# Redesigning a minibinder for a Cytophagia sigma factor sensor

The target is the sensor of ECF-type sigma factor from Cytophagia.

Target sequence: MTLNTSIIKNMKLIYTGLILLACTLSFAQQGDERGKNRQEELERLKAARVAFLSNRLQLDVNTAQKFWPIFNEYETKKEALGKKYNEQKKVLVSESGWRNMSDTNADKMLDIYLDQKQAELDLEKEYLTRFNKVLDKGQIWMVIRIDSDFRRSLMKRISDRDAPPHNDSKGGGRHEEPQQKN

Starting minibinder: DKYEEVKRKAEALVEYFLDNYGDDLTIEEIADRVLEVMRELNYDGFTDDELLLIIIAALKKELN

Backbone model:
């Protein structure tokens, strides 16, 4: 049995090239180069998720023009909500560490935990109602499942691409840099 | 610096789940569990997308 991994070497190749270039320039700008590279990867991931959802929904132009702004607003608010509560939890953890948390701080952490769950549920309920104004319920279910379904599709590509049949010889598939990099 | 700490944690988690549950869990299931743990430890405000990219890189490194 093999989880043979002659797989997504294109992504490693891009990383390897950028890292090598940064090493020749060194200095304080190595941090800036890695941050720029991560930002580009993040943008590609977000675009791929949108394309994945778009391909599944198959919305006509009029519906898409109504749906995507609502979806983007929901995603933005969901991210902001997570950051808000993470900041609150960070304060309590940095004061004492989670292992030495006082009963008072543990009580506050439990309140934050419950408040966050309630706020996330409330946000989701609001946006399910707004999605239902432009989508049917089967389509809304695809939207709800997008993160897990997209994640699943990416992981299946990693698992199943042990050896793409004919395209192995195309890429720098032999260029190995799996071990070390940064 | 904080990004590199999160990367090292993801690599450790991926290695842990593969070493202890690799015969029982699919790669997808391992990724889901690593993501859930990293969300719980995410006090620095990384988005799920950032965490996912970190987990993908950790999986590729370990599965070589």
């Amino acid at each position: 049995m093999t989880l043979n991994t002659s797989i997504i070497k294109n992504m490693k190749l891009i990383y390897t090239g950028l890292i090598l270039l940064a090493c020749t320039l060194s200095f304080a700008q190595q941090g800036d180069e890695r941050g720029k590279n991560r930002q580009e990867e993040l943008e590609r991931l977000k675009a791929a998720r949108v394309a994945f959802l778009s391909n599944r929904l198959q919305l006509d132009v009029n519906t898409a023009q109504k749906f995507w702004p609502i979806f983007n607003e929901y995603e933005t608010k969901k991210e902001a909500l997570g950051k808000k509560y993470n900041e609150q939890k960070k304060v309590l953890v940095s004061e004492s560490g989670w292992r030495n948390m006082s009963d008072t701080n543990a009580d506050k952490m439990l309140d934050i935990y419950l408040d966050q769950k309630q706020a996330e549920l409330d946000l989701e309920k609001e946006y399910l109602t707004r999605f239902n104004k432009v989508l049917d319920k089967g389509q809304i279910w695809m939207v709800i499942r997008i993160d897990s379904d997209f994640r699943r599709s990416l992981m299946k590509r990693i698992s199943d691409r042990d050896a793409p049949p004919h395209n192995d010889s195309k890429g720098g598939g032999r260029h190995e840099e799996p071990q070390q990099k940064n | 610096d904080k990004y590199e700490e999160v990367k090292r944690k993801a690599e450790a988690l991926v290695e842990y789940f593969l070493d202890n549950y690799g015969d029982d869990l699919t790669i997808e299931e391992i990724a889901d569990r690593v993501l859930e743990v990293m969300r719980e430890l995410n006090y620095d405000g990384f988005t799920d997308d950032e965490l996912l990219l970190i987990i993908i890189a950790a999986l590729k490194k370990e599965l070589n």

Every structure and every change in binding described here is a prediction, not a measurement.

Step 1. D32F, in the binder's second helix, is predicted to weaken binding greatly. D32 forms a salt bridge with target R151, and with phenylalanine in its place the binder cannot be reliably positioned on the target. The likely cost is the loss of a negative partner for that arginine, though the bulky ring may also fit poorly. The starting design remains the running best.

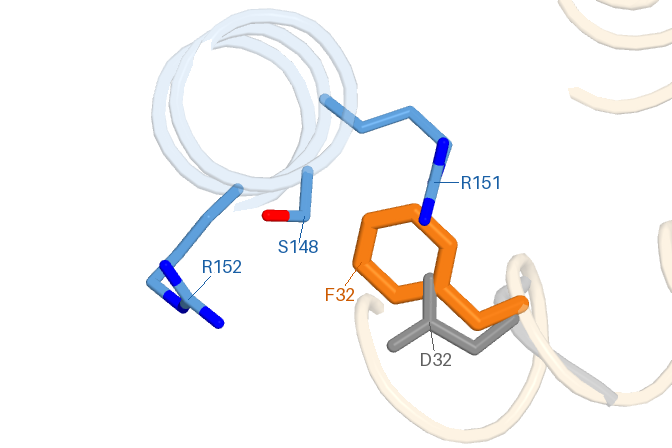
D32F overlaid on the earlier pose, with the old side chain in gray, the new one in orange and target S148, R151 and R152 in blue. In every panel, a dashed line is a polar contact in that particular model; some don't hold up in repeat predictions, and the text doesn't count them.

Step 2. L53P, in the third helix, is expected to reduce affinity sharply. The leucine rests against target E41, L42 and L45, while the variant has no dependable binding mode. Proline lacks the backbone NH that a helix needs for hydrogen bonding, so it probably distorts the helix as well as removing a hydrophobic contact. L53 stays.

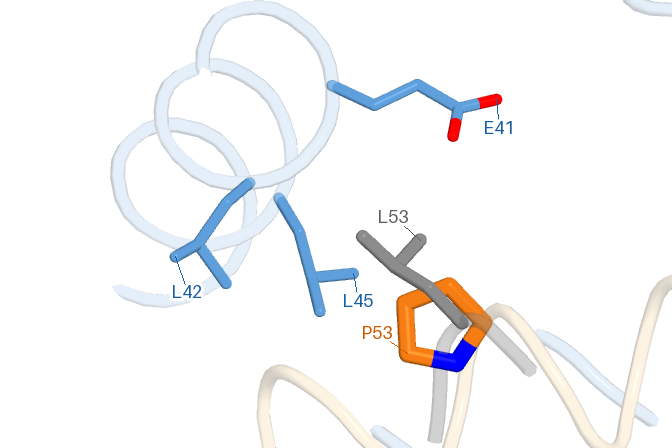
L53P overlaid on the earlier pose, beside target E41, L42 and L45.

Step 3. I27F/Y43W/E50L/L52D comes out far behind in the prediction. In the running best, I27 grazes target M155 and S159, Y43 lies on target K89 and V93, E50 meets target L42, and L52 sits against target L45 and R151. The variant's placement is too uncertain to read new contacts from. A charged aspartate beside target L45 is a plausible culprit, but any of the four substitutions could contribute, and all are dropped.

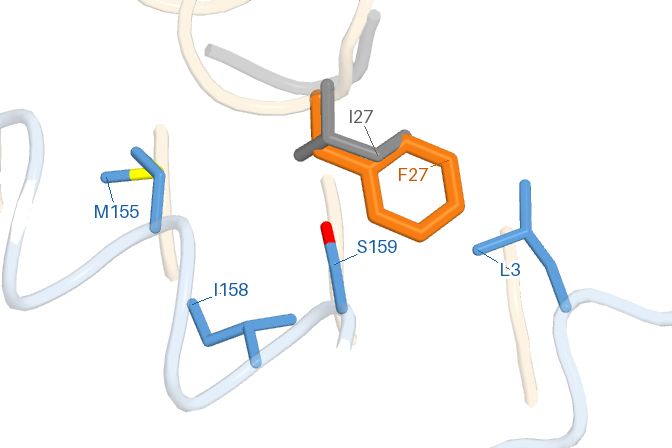
I27F overlaid on the earlier pose, with target L3, M155, I158 and S159.

Step 4. E28H, in the second helix, is predicted to strengthen binding. Both side chains lie against target R152 and M155, and the binder shifts on the target. Giving up an acid next to an arginine might look costly, but the glutamate makes no salt bridge here. A flat histidine ring may simply fit better against those two long side chains. This design becomes the running best.

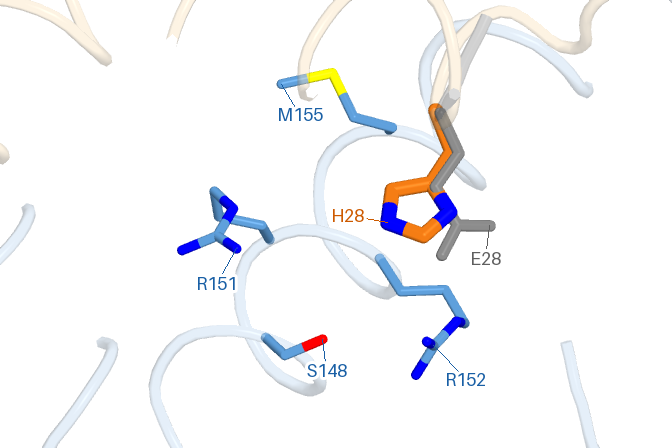
E28H among target S148, R151, R152 and M155.

Step 5. With L41D, in the loop after the second helix, the design is predicted to bind better. Neither residue keeps a lasting contact with the target, and the differences appear elsewhere: binder D49 trades a contact with target K46 for one with L42, and binder L63 reaches target D162. The effect looks indirect, perhaps arising from the loop's preferred shape. D41 is carried forward.

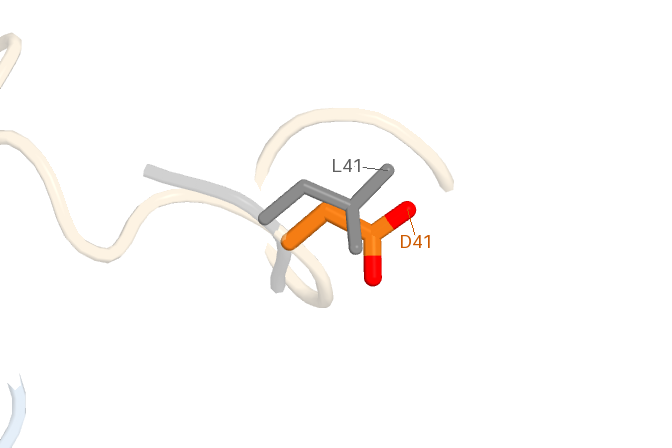
L41D, with no target residue near enough to show.

Step 6. E40L, at the end of the second helix, leaves predicted binding essentially unchanged. The binder's position shifts, but neither glutamate nor leucine engages the target consistently, which fits a neutral result. The running best keeps E40.

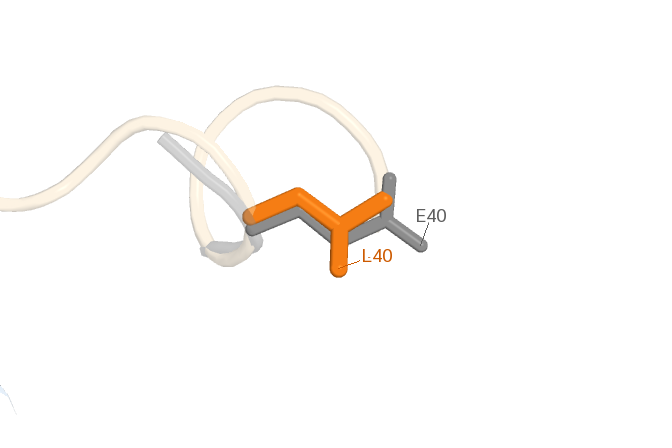
E40L, with the old binder overlaid on the new pose and no target residue near enough to show.

Step 7. I27L/A31N, both in the second helix, is expected to enhance affinity. I27 touches target M155 and S159, and L27 keeps both while adding I158. Binder position 31 stays against target M155. Elsewhere, binder K60 gains a contact with target I158, and binder L63 loses target D162. Leucine's different branching may cover this hydrophobic patch better, although its effect cannot be separated from the asparagine's. Both join the running best.

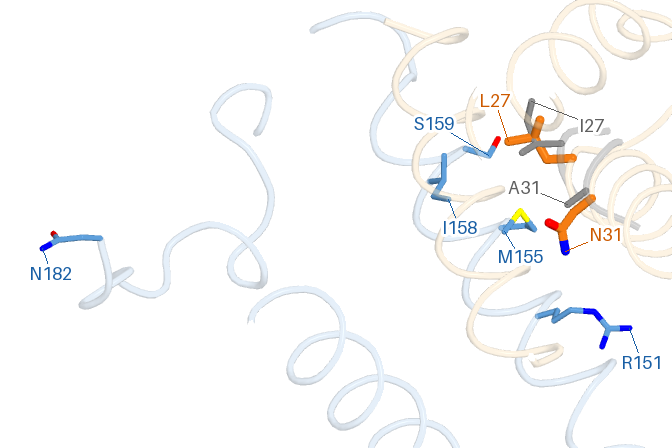
I27L/A31N with target residues including R151, M155, I158 and S159.

Step 8. L25M, in the loop before the second helix, comes out about level in the prediction. One hydrophobic side chain replaces another of similar size, and neither has a regular partner on the target. The running best is unchanged.

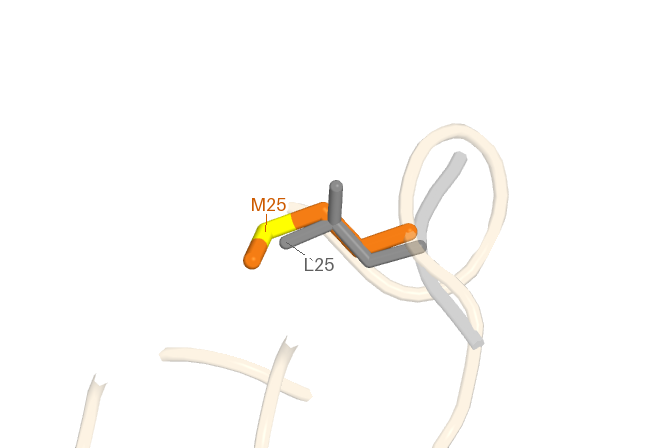
L25M, with no target residue within drawing range.

Step 9. E4Y/T47S/D49V/L52F is predicted to impair binding severely. Beforehand, E4 pairs with target R34, T47 touches target E79, and L52 lies on target L45 and R151. D49 forms a salt bridge with target R49 while also meeting L42 and L45. Afterward, no trustworthy arrangement of the complex emerges. Removing two salt bridges and enlarging a central leucine could each do harm, so the blame cannot be narrowed down. None is kept.

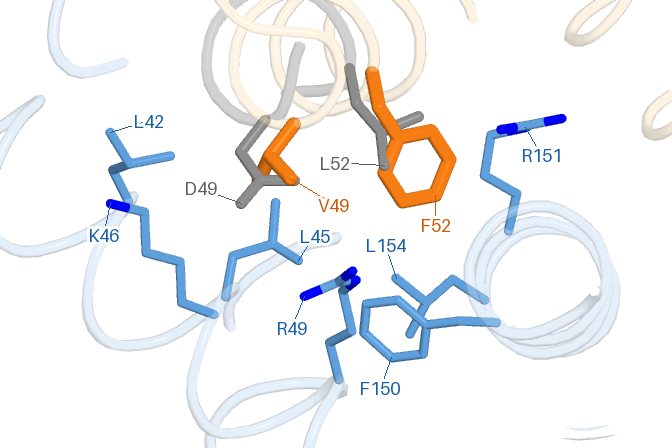
L52F and D49V with target residues including L42, L45, R49 and R151.

Step 10. With E4A/Y43D/L53I/L59I, the design is predicted to bind far worse. A4 cannot make the salt bridge to target R34, and D43 gives up the tyrosine's contacts with target K89 and V93, only brushing K90. The isoleucines keep the leucines' partners: target E41, L42 and L45 for position 53, and target M155 for position 59. Binder I56, however, loses target I158. Isoleucine branches close to the backbone and may disturb the third helix's fit, but no single cause is isolated. The set is discarded.

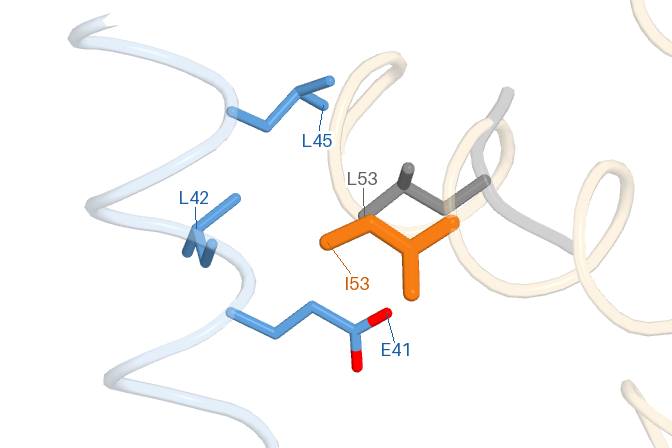
L53I against target E41, L42 and L45.

Step 11. K7E/D24T/L25M/Y43P comes out ahead in the prediction. K7, in the first helix, has no stable partner, whereas E7 forms salt bridges with target R34 and R38. The binder shifts, and its E4 lets go of target R34. Positions 24 and 25 stay off the interface, and P43 exchanges the tyrosine's hold on target K89 and V93 for a faint touch on K90. The new charge pairing is an attractive explanation, though it is not tested alone. The result also suggests that losing the E4 and Y43 contacts may not fully explain step 10. All four substitutions enter the running best.

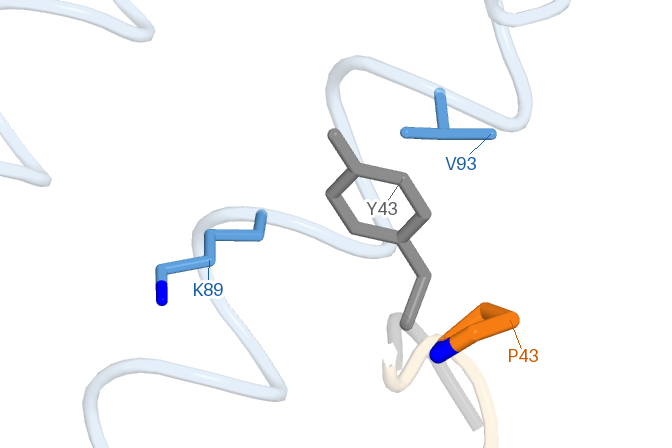
Y43P beside target K89 and V93.

Step 12. H28E/N31M/E62Y/N64S is expected to reduce affinity by a wide margin. H28 now hydrogen bonds to target R152 and lies against both R152 and M155. E28 keeps those neighbors and makes a salt bridge with the arginine. M31 touches target M155, as N31 does, positions 62 and 64 have no consistent contacts, and the binder moves. These contacts do not explain so large a loss. It agrees with step 4's preference for histidine, though the other substitutions may share the blame. A new salt bridge is no guarantee of progress, and the running best stands.

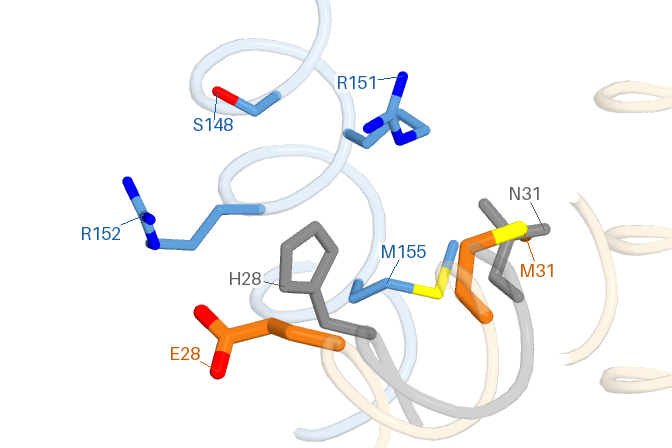
H28E and N31M with target S148, R151, R152 and M155.

Step 13. L18M, in the first helix, makes no appreciable difference to predicted affinity. Neither side chain holds a contact with the target. The binder repositions and its H28 picks up target R151, without evident benefit. L18 is retained.

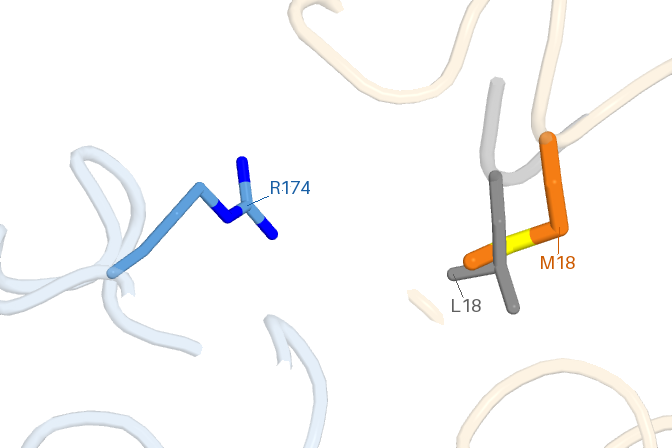
L18M shown with target R174.

Step 14. F17Y/E40L/L59I is predicted to improve binding. Position 17 remains off the interface, L40 only skims target Y113 where E40 rests against it, and position 59 stays on target M155. The binder shifts, and its T47 gains a contact with target K83. The local contacts offer no clear reason for the gain, so a subtle change in overall fit may be responsible. E40L alone is neutral in step 6 and L59I belongs to the rejected set in step 10, so a substitution passed over once can still be part of a better design. All three are carried forward.

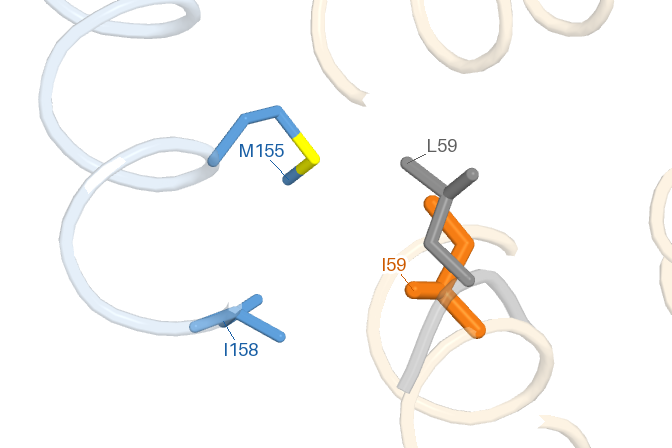
L59I next to target M155 and I158.

Step 15. P43V, in the loop between the second and third helices, is predicted to weaken binding. Proline hardly reaches target K90, while valine contacts target K89, K90 and W98. Binder D44 also gains a salt bridge with target K90, but binder T47 loses target K83. Proline may hold the loop in a shape worth more than the added contacts. P43 stays.

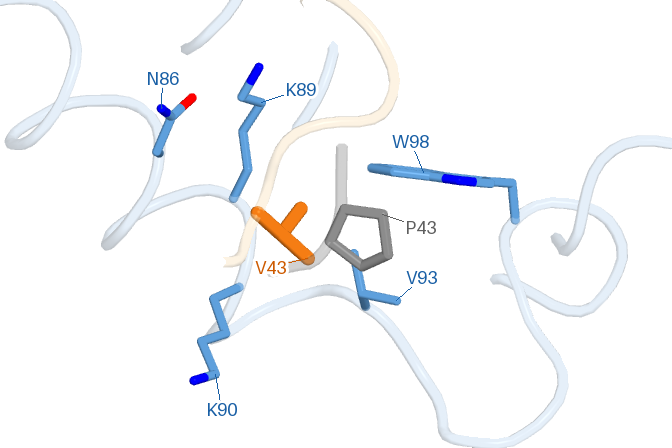
P43V with target N86, K89, K90, V93 and W98.

The best design overall is the one from step 14, which is predicted to bind far better than the start and has a confidently modelled interface. It carries K7E/F17Y/D24T/L25M/I27L/E28H/A31N/E40L/L41D/Y43P/L59I.

Final sequence: DKYEEVERKAEALVEYYLDNYGDTMTLHEINDRVLEVMRLDNPDGFTDDELLLIIIAAIKKELN

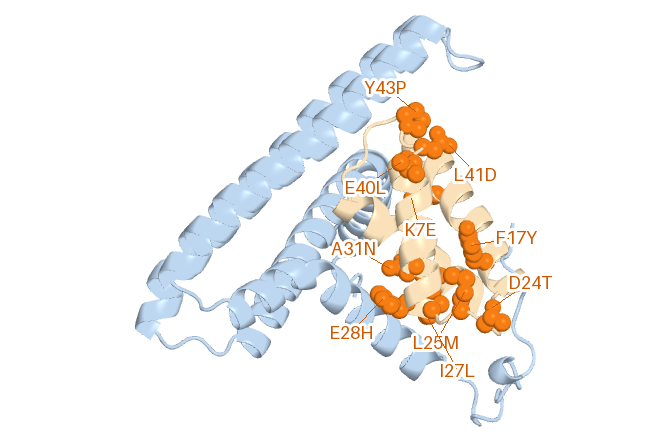
The final complex, with the target in pale blue, the binder in pale orange and the side chains that differ from the start as orange spheres.

The predictions favor a binder that covers two largely hydrophobic patches on this target. Around target L42 and L45, they favor leucines at binder positions 52 and 53, flanked by D49 and E50. Around target M155 and I158, they favor aliphatic side chains at binder positions 27, 56 and 59, supported by N31 and K60. At binder position 28, histidine is preferred to glutamate, lying against target M155 and hydrogen bonding to target R152.

Around those patches, the favored designs meet target arginines with acids: binder D32 with R151, and binder D49 with R49. An acid at binder position 7 may help too, although its salt bridges are not among the final design's contacts. In the binder's loop, proline is preferred to valine at position 43, the backbone of G45 and F46 hydrogen bonds to target N86, and T47 meets target K83.

The predictions argue most clearly against replacing binder D32 with phenylalanine or putting proline into the helix at position 53. Charge or extra bulk at binder position 52 and loss of the acid at 49 also look risky, though these appear only in combinations. Extra contacts alone are a poor guide, since a design can gain them and still be predicted to bind worse.